# Shaping a nanobody against a RelE/ParE family toxin

A tyrosine on a helix, with acidic side chains and lysines nearby, marked this site on a type II toxin-antitoxin system RelE/ParE family toxin from Oenococcus oeni. All structures and outcomes here were computed, and none was measured in the lab.

Target sequence: MLNFIFPASFNKKWRSLDLNDSDKEDLKYLIANYVKNVPLNDKGQKFPGDVIRKTAGAIKYRYAPSNTNQGKSGSYRIIYFIYSEDGQNVYFLDIYPKNVKENLTDEEENKIKVFIKKFKKELRKRRK

Starting nanobody: EVQLVESGGGLVQAGGSLRLSCVASGITIDKNLLAWYRQPPGNERDWVATIWEDYISYADSVKGRFTVSRDNAKNTLYLQMNSLEPEDTATYYCWDRVRKIWGQGTLVTVSS

Here is the predicted structure of the unmutated complex.
């Protein structure tokens, strides 16, 4: 079972882009549906999007809301990562419009890497 | 053909209860994202609730009063509405994410 974690910083960006709770349900559905419908291959379970090198496992996902807000559907990039604790957890890190940037900067990638490594280290301590 | 048909609307007094149905044909609903929306007279459609698999979410204005459920054997989505208020007066629609289709709607009128 997938758990979805929306931190406060992500929620603030989400709302600033005029995305609401129905859009969050849509996002969760799209990720879960991909995971269930993409067959396991010789490398195991896949999650949607592309792994960002040098971030310790962050994934960049192209998100297009299903919202019917008068054709104002945008295209967004969502940064998230996966960790295991009582199932698989989808942790959302960032969202930005497609037209704001093509790729993360080296500084942004390094900040994500530091965060994910620290997060997973603290998670292992709690498990013990 | 894929079709959604709402029913169960009507006139009800404030504080009363009503259960809406949305019967789906041409699709199975057990894996789909389905939602209830409502359109008050003279206003735009507002999101009410969403259900997919075991995930259910509600708009703040209806939390604690409305409950979404489904019956996969009948391919039917339900909206149980309790403690109805006059501002709940609207045409209620169900919506399917996979086909991006709407039902025809069912009118709920709540009198004070």
């Amino acid at each position: 079972m997938l758990n979805f974690i929306f931190p406060a910083s992500f929620n603030k960006k989400w709302r600033s882009l005029d995305l609401n709770d129905s859009d969050k349900e849509d996002l969760k559905y799209l990720i879960a549906n991909y995971v269930k419908n993409v067959p396991l291959n010789d490398k195991g379970q896949k999650f949607p999007g592309d792994v960002i090198r040098k971030t310790a496992g962050a994934i960049k996902y192209r998100y297009a809301p299903s919202n019917t807000n008068q054709g104002k559907s945008g295209s967004y990039r969502i940064i998230y990562f996966i960790y295991s604790e009582d199932g698989q957890n989808v942790y959302f890190l960032d969202i930005y419009p497609k037209n704001v940037k093509e790729n993360l900067t080296d500084e942004e990638e390094n900040k994500i890497k530091v965060f994910i490594k620290k997060f997973k280290k603290e998670l292992r301590k709690r498990r013990k | 053909e894929v079709q959604l048909v709402e029913s169960g609307g009507g006139l009800v007094q404030a504080g009363g209860s009503l259960r809406l149905s949305c019967v789906a044909s041409g699709i199975t609903i057990d894996k789909n994202l389905l939602a209830w929306y409502r359109q008050p007279p003279g206003n735009e459609r507002d999101w009410v609730a969403t259900i997919w698999e075991d995930y259910i979410s509600y708009a703040d204005s209806v939390k604690g009063r409305f409950t979404v459920s489904r019956d996969n054997a009948k391919n039917t989505l339900y909206l149980q509405m309790n403690s109805l208020e006059p501002e709940d007066t609207a045409t209620y629609y169900c919506w399917d994410r996979v086909r991006k289709i709407w039902g025809q709607g069912t009118l709920v009128t709540v009198s004070s």

Numbering runs sequentially along each chain, without an antibody scheme. Initially, the binder's Leu33 (CDR1), Trp52 (CDR2) and Arg97 (CDR3) gathered around target Tyr29. Binder Thr50 and Ser57 lay against target Glu25, while salt bridges joined binder Arg97 and Glu53 to target Asp26 and Lys36, respectively.

## 1. Tyr55 to Leu and Arg97 to Ile

Changing Tyr55 to Leu and Arg97 to Ile gave a poorer predicted binder than the start. In CDR2, Tyr55 had touched target Met1 and hydrogen bonded to the backbone of target Leu2. The new hydrocarbon side chains could supply neither that bond nor the arginine's salt bridge, but the mutant had no reliable pose and the changes could not be judged separately.

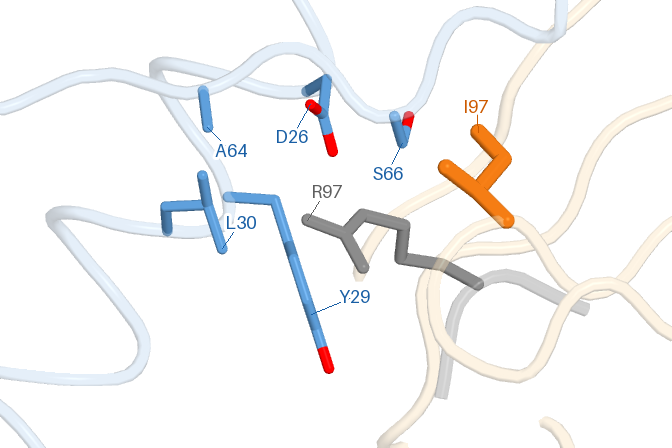
Arg97 (gray) to Ile (orange), overlaid on the earlier pose, with target residues including Asp26, Tyr29 and Ser66 in blue. Dashes in these pictures mark polar contacts in a single prediction; the text counts only contacts that most of the models share.

## 2. Leu33 to Gly

The Leu33 to Gly mutant was a poorer predicted binder. Leucine had rested against target Tyr29, and without it the nanobody could not be placed confidently. Glycine probably gave up useful hydrophobic contact with the ring.

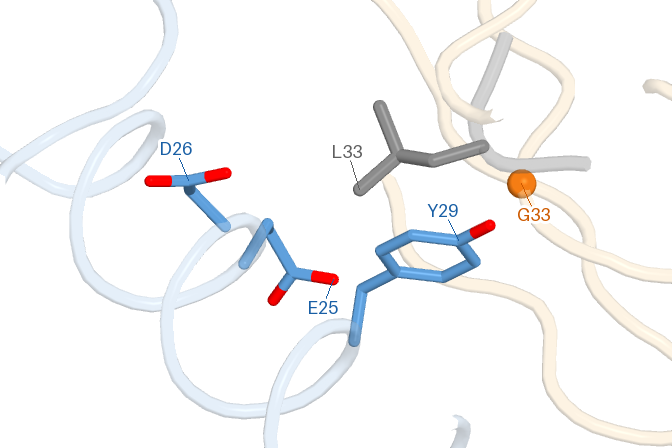
Leu33 to Gly, with target Glu25, Asp26 and Tyr29.

## 3. Trp52 to Asn

With Trp52 changed to Asn, the nanobody was a poorer predicted binder. The indole had spanned target Lys28, Tyr29 and Ala32 and hydrogen bonded to Glu25. No dependable pose emerged, and asparagine was presumably too small to cover that stretch of helix.

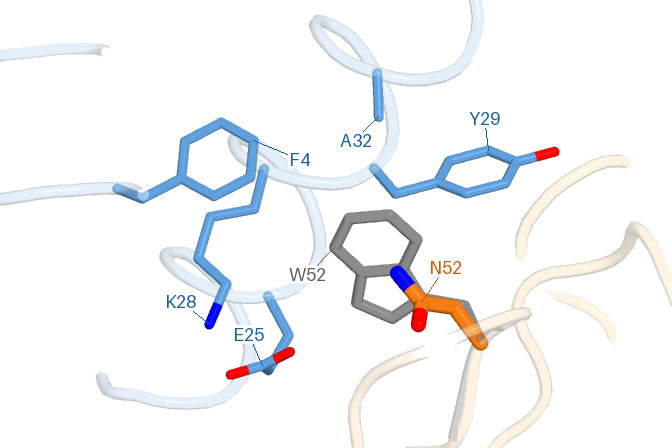
Trp52 to Asn, overlaid on the earlier pose, near target Glu25, Lys28, Tyr29 and Ala32.

## 4. Ser57 to Ala and Val98 to Ile

Pairing Ser57 to Ala in CDR2 with Val98 to Ile in CDR3 produced a poorer predicted binder. Serine had contacted target Glu25, whereas valine had only grazed target Tyr29. Either the lost hydroxyl or the added bulk could have been responsible, and the mutant's placement was too uncertain to tell.

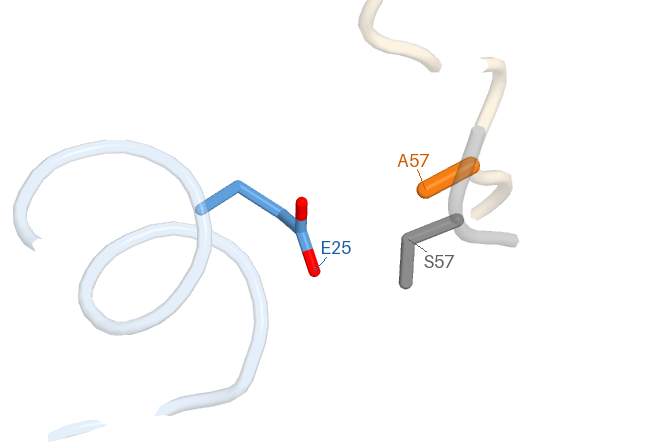
Ser57 to Ala beside target Glu25.

## 5. Ser57 to Pro

Ser57 to Pro made the nanobody a poorer predicted binder, with no settled pose. Proline has no hydrogen bond donor to offer target Glu25 and also restricts the backbone, either of which may have mattered.

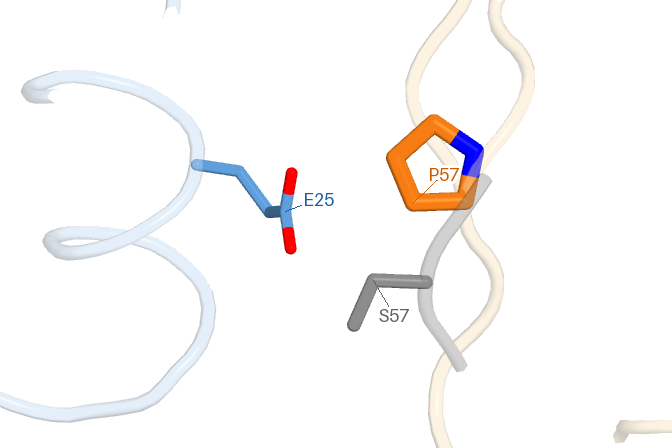
Ser57 to Pro beside target Glu25.

## 6. Thr50 to Val

Thr50 to Val, in CDR2, yielded a better predicted binder, which replaced the start as the best design so far. Valine swapped a hydroxyl for a methyl and still lay against target Glu25. Binder Trp47 and Tyr55 gained contact with that glutamate, Tyr55 also hydrogen bonding to it, while Trp52 lost its bond to Glu25 and its contact with target Lys28. The benefit may have come from this rearrangement.

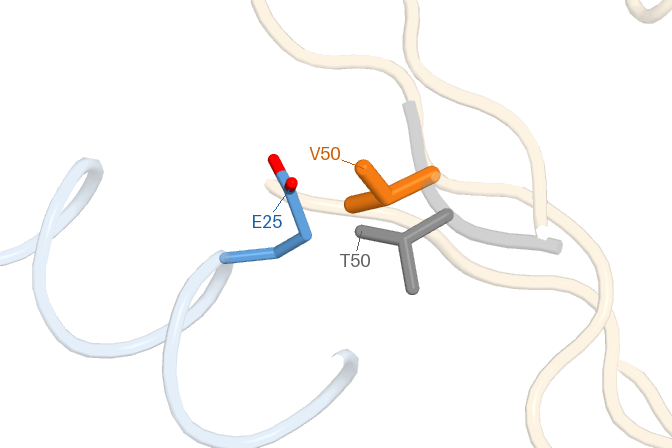
Thr50 to Val next to target Glu25.

## 7. Trp95 to Leu

Changing Trp95 to Leu left a far poorer predicted binder than the Val50 design. This CDR3 tryptophan had leaned on Ser66 and Thr68 in a target loop. The mutant could not be positioned reliably, perhaps because leucine lacked the breadth to reach the loop or support neighboring binder residues.

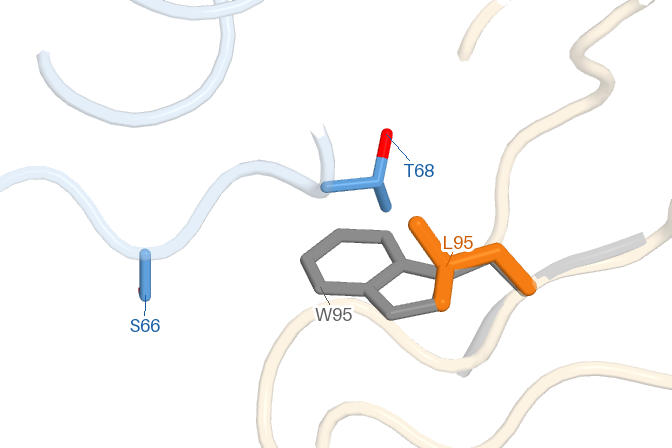
Trp95 to Leu, overlaid on the earlier pose, with target Ser66 and Thr68.

## 8. Leu33 to Ile

The Leu33 to Ile mutant was a far poorer predicted binder and had no trustworthy pose. Isoleucine matches leucine in size but branches closer to the backbone, suggesting that the fit against target Tyr29 depended on shape as well as hydrophobicity.

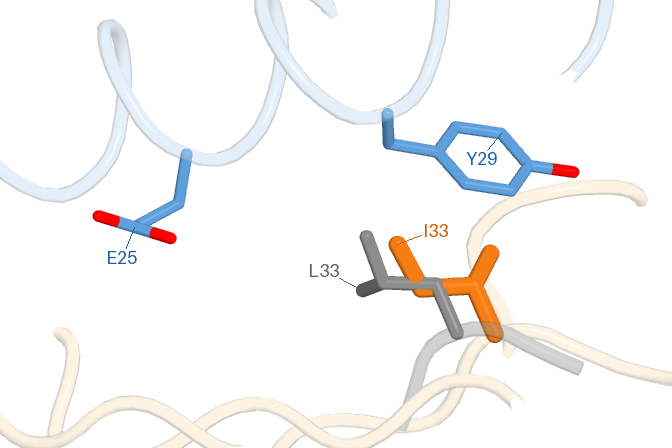
Leu33 to Ile, with target Glu25 and Tyr29.

## 9. Glu53 to Asp and Ser57 to Asn

Together, Glu53 to Asp and Ser57 to Asn made a better predicted binder, and both CDR2 changes were kept. The shorter Asp53 retained the salt bridge to target Lys36 but no longer packed against it. Asn57 touched and hydrogen bonded to target Glu25, as serine had by then. Binder Trp52 regained target Lys28, while Trp95 and Trp102 lost contact with target Thr68. Neither change could be credited alone.

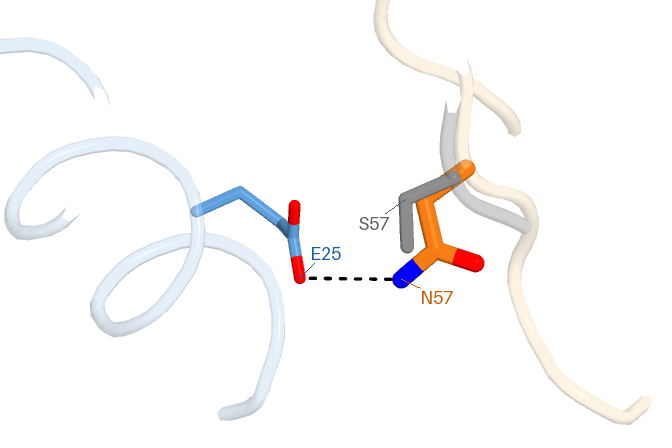
Ser57 to Asn beside target Glu25.

## 10. Asn32 to His

Asn32 to His, in CDR1, gave a better predicted binder and was carried forward. Both side chains only brushed target Tyr29, and binder Trp95 lost its contact with target Ser66, so the contacts did not explain the gain.

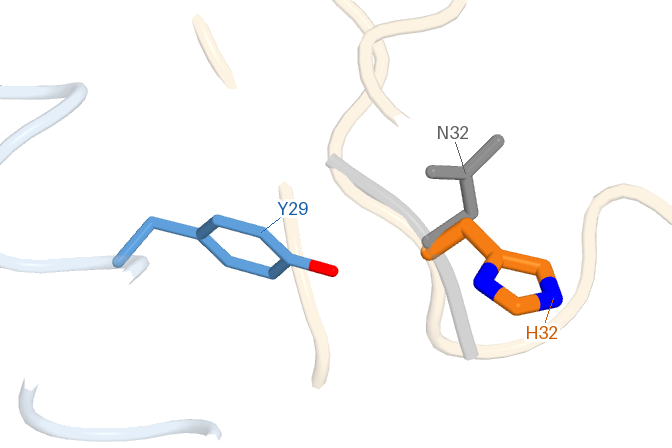
Asn32 to His near target Tyr29.

## 11. Leu33 to Gly

Made in the His32 design, Leu33 to Gly resulted in a far poorer predicted binder. Where leucine had packed against target Tyr29, glycine hardly reached it, consistent with a need for hydrophobic cover on the ring.

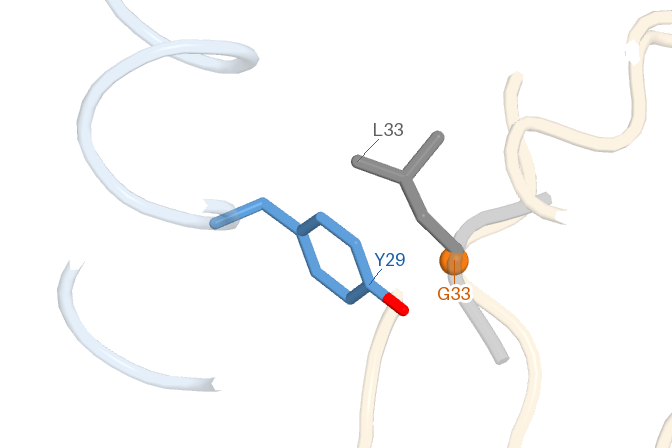
Leu33 to Gly, with target Tyr29.

## 12. Val50 to Phe

With Val50 changed to Phe, the design was a poorer predicted binder. The ring extended beyond target Glu25 to Ser22 and Asp26, and binder Trp95 regained target Ser66, but binder Lys31 now sat near target Lys36. Repulsion between the lysines, or crowding of the acidic groups, may have outweighed the extra contact.

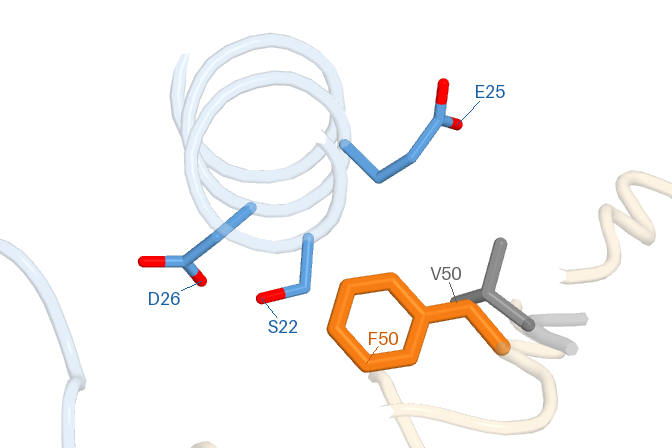
Val50 to Phe, with target Ser22, Glu25 and Asp26.

## 13. Ile56 to Ala

The Ile56 to Ala mutant was a better predicted binder and became the best design so far. Neither residue at this CDR2 position touched the target consistently, although binder Trp52 gained contact with target Glu25. The effect was probably indirect, perhaps through how the loop settled.

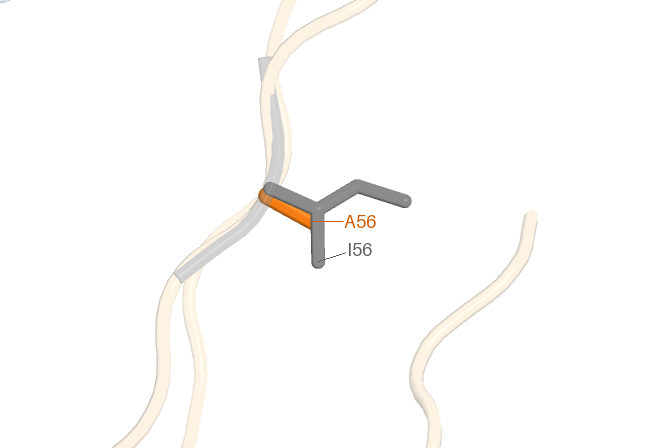
Ile56 to Ala, with no target residue close enough to draw.

## 14. Arg97 to His

Changing Arg97 to His produced a far poorer predicted binder. Histidine kept contact with target Tyr29, touched Ser66 and hydrogen bonded to Asp26 and Ser66, but the salt bridge to Asp26 was gone. Binder His32 lost a hydrogen bond it had by then formed to Tyr29, and Trp52 lost target Glu25, although binder Asp60 no longer sat near the like charge of target Asp21. A mostly neutral ring apparently could not replace arginine.

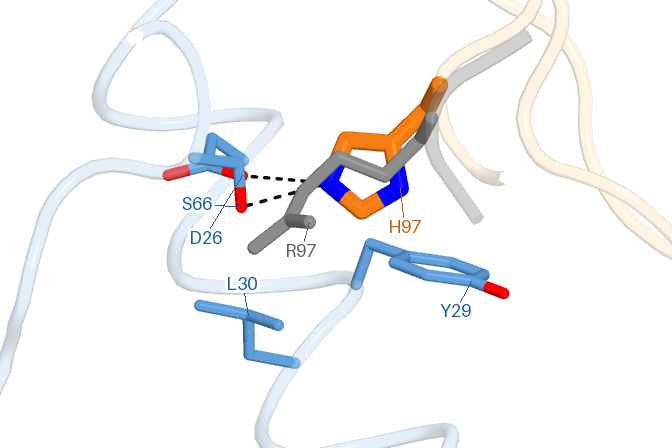
Arg97 to His, with target Asp26, Tyr29, Leu30 and Ser66.

## 15. Arg97 to Glu

Arg97 to Glu made a far poorer predicted binder that could not be placed with confidence. Reversing the charge likely turned attraction to target Asp26 into repulsion.

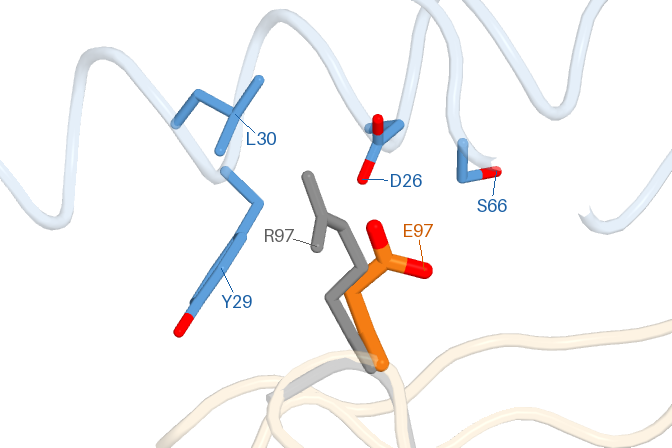
Arg97 to Glu, overlaid on the earlier pose, near target Asp26, Tyr29 and Ser66.

## 16. Leu33 to Gly

In the Ala56 design, Leu33 to Gly gave a poorer predicted binder. A backbone hydrogen bond to target Tyr29 replaced leucine's packing, and binder His32 lost its own bond to that tyrosine. The new bond seemed insufficient compensation.

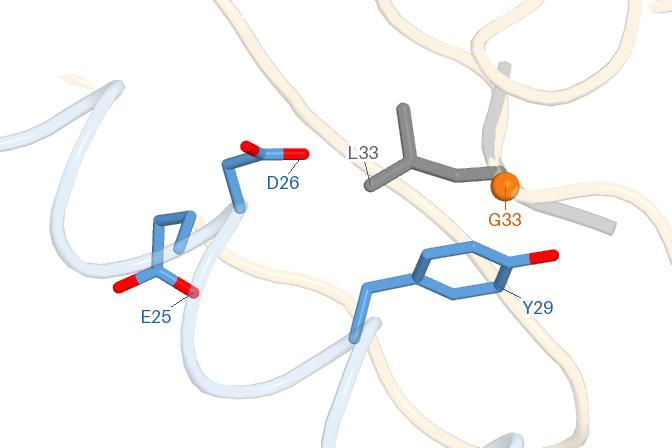
Leu33 to Gly near target Glu25, Asp26 and Tyr29.

## 17. Leu33 to Val

The Leu33 to Val mutant was a far poorer predicted binder, with no convincing pose. Valine is shorter than leucine and branches early, like isoleucine, so it probably could not reproduce the fit against target Tyr29.

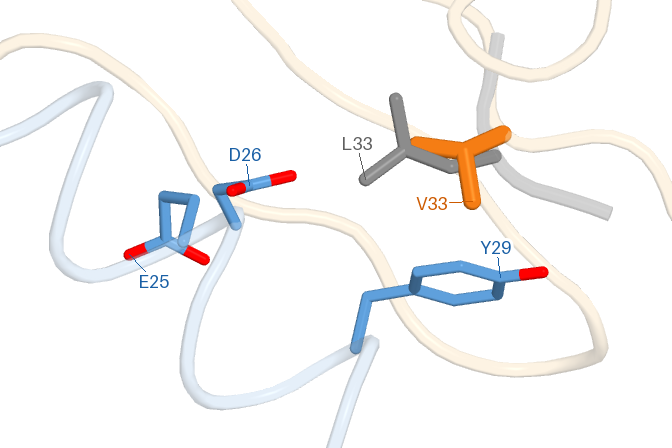
Leu33 to Val, with target Glu25, Asp26 and Tyr29.

## 18. Arg97 to Lys

Changing Arg97 to Lys left a far poorer predicted binder whose placement was uncertain. Since the positive charge was preserved, arginine's reach and flat guanidinium group likely mattered for pairing with target Asp26 while lying against Tyr29.

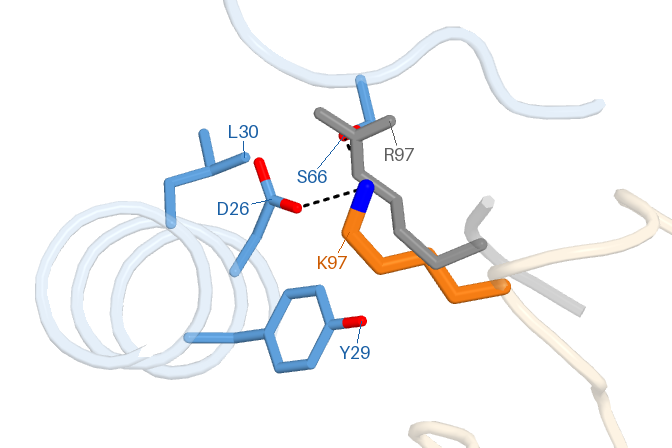
Arg97 to Lys, overlaid on the earlier pose, near target Asp26, Tyr29 and Ser66.

## The final design and what the target wants

Mutant 13 was the best overall, carrying Asn32 to His, Thr50 to Val, Glu53 to Asp, Ile56 to Ala and Ser57 to Asn. It was a far better predicted binder than the start, with an interface modelled at moderate confidence.

Final nanobody: EVQLVESGGGLVQAGGSLRLSCVASGITIDKHLLAWYRQPPGNERDWVAVIWDDYANYADSVKGRFTVSRDNAKNTLYLQMNSLEPEDTATYYCWDRVRKIWGQGTLVTVSS

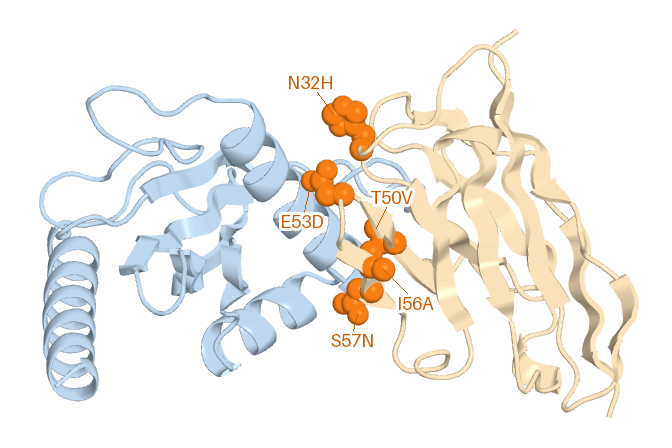
The final complex, with the target pale blue, the binder pale orange and side chains that differ from the start as orange spheres.

Around target Tyr29, the predictions favored a binder with leucine at 33, tryptophan at 52, a hydrogen bonding histidine at 32 and an arginine at 97 that also paired with target Asp26. Around target Glu25, they favored compact valine at 50, alongside packing from Trp47 and hydrogen bonds from Tyr55 and Asn57. An acidic residue at 53 met target Lys36, broad Trp95 lay against target Thr68, and alanine was preferred to isoleucine at 56, off the contact surface.

The predictions argued against glycine or early branching at 33, smaller replacements for the tryptophans at 52 and 95, a bulky ring at 50, proline at 57, and replacing Arg97, even with lysine.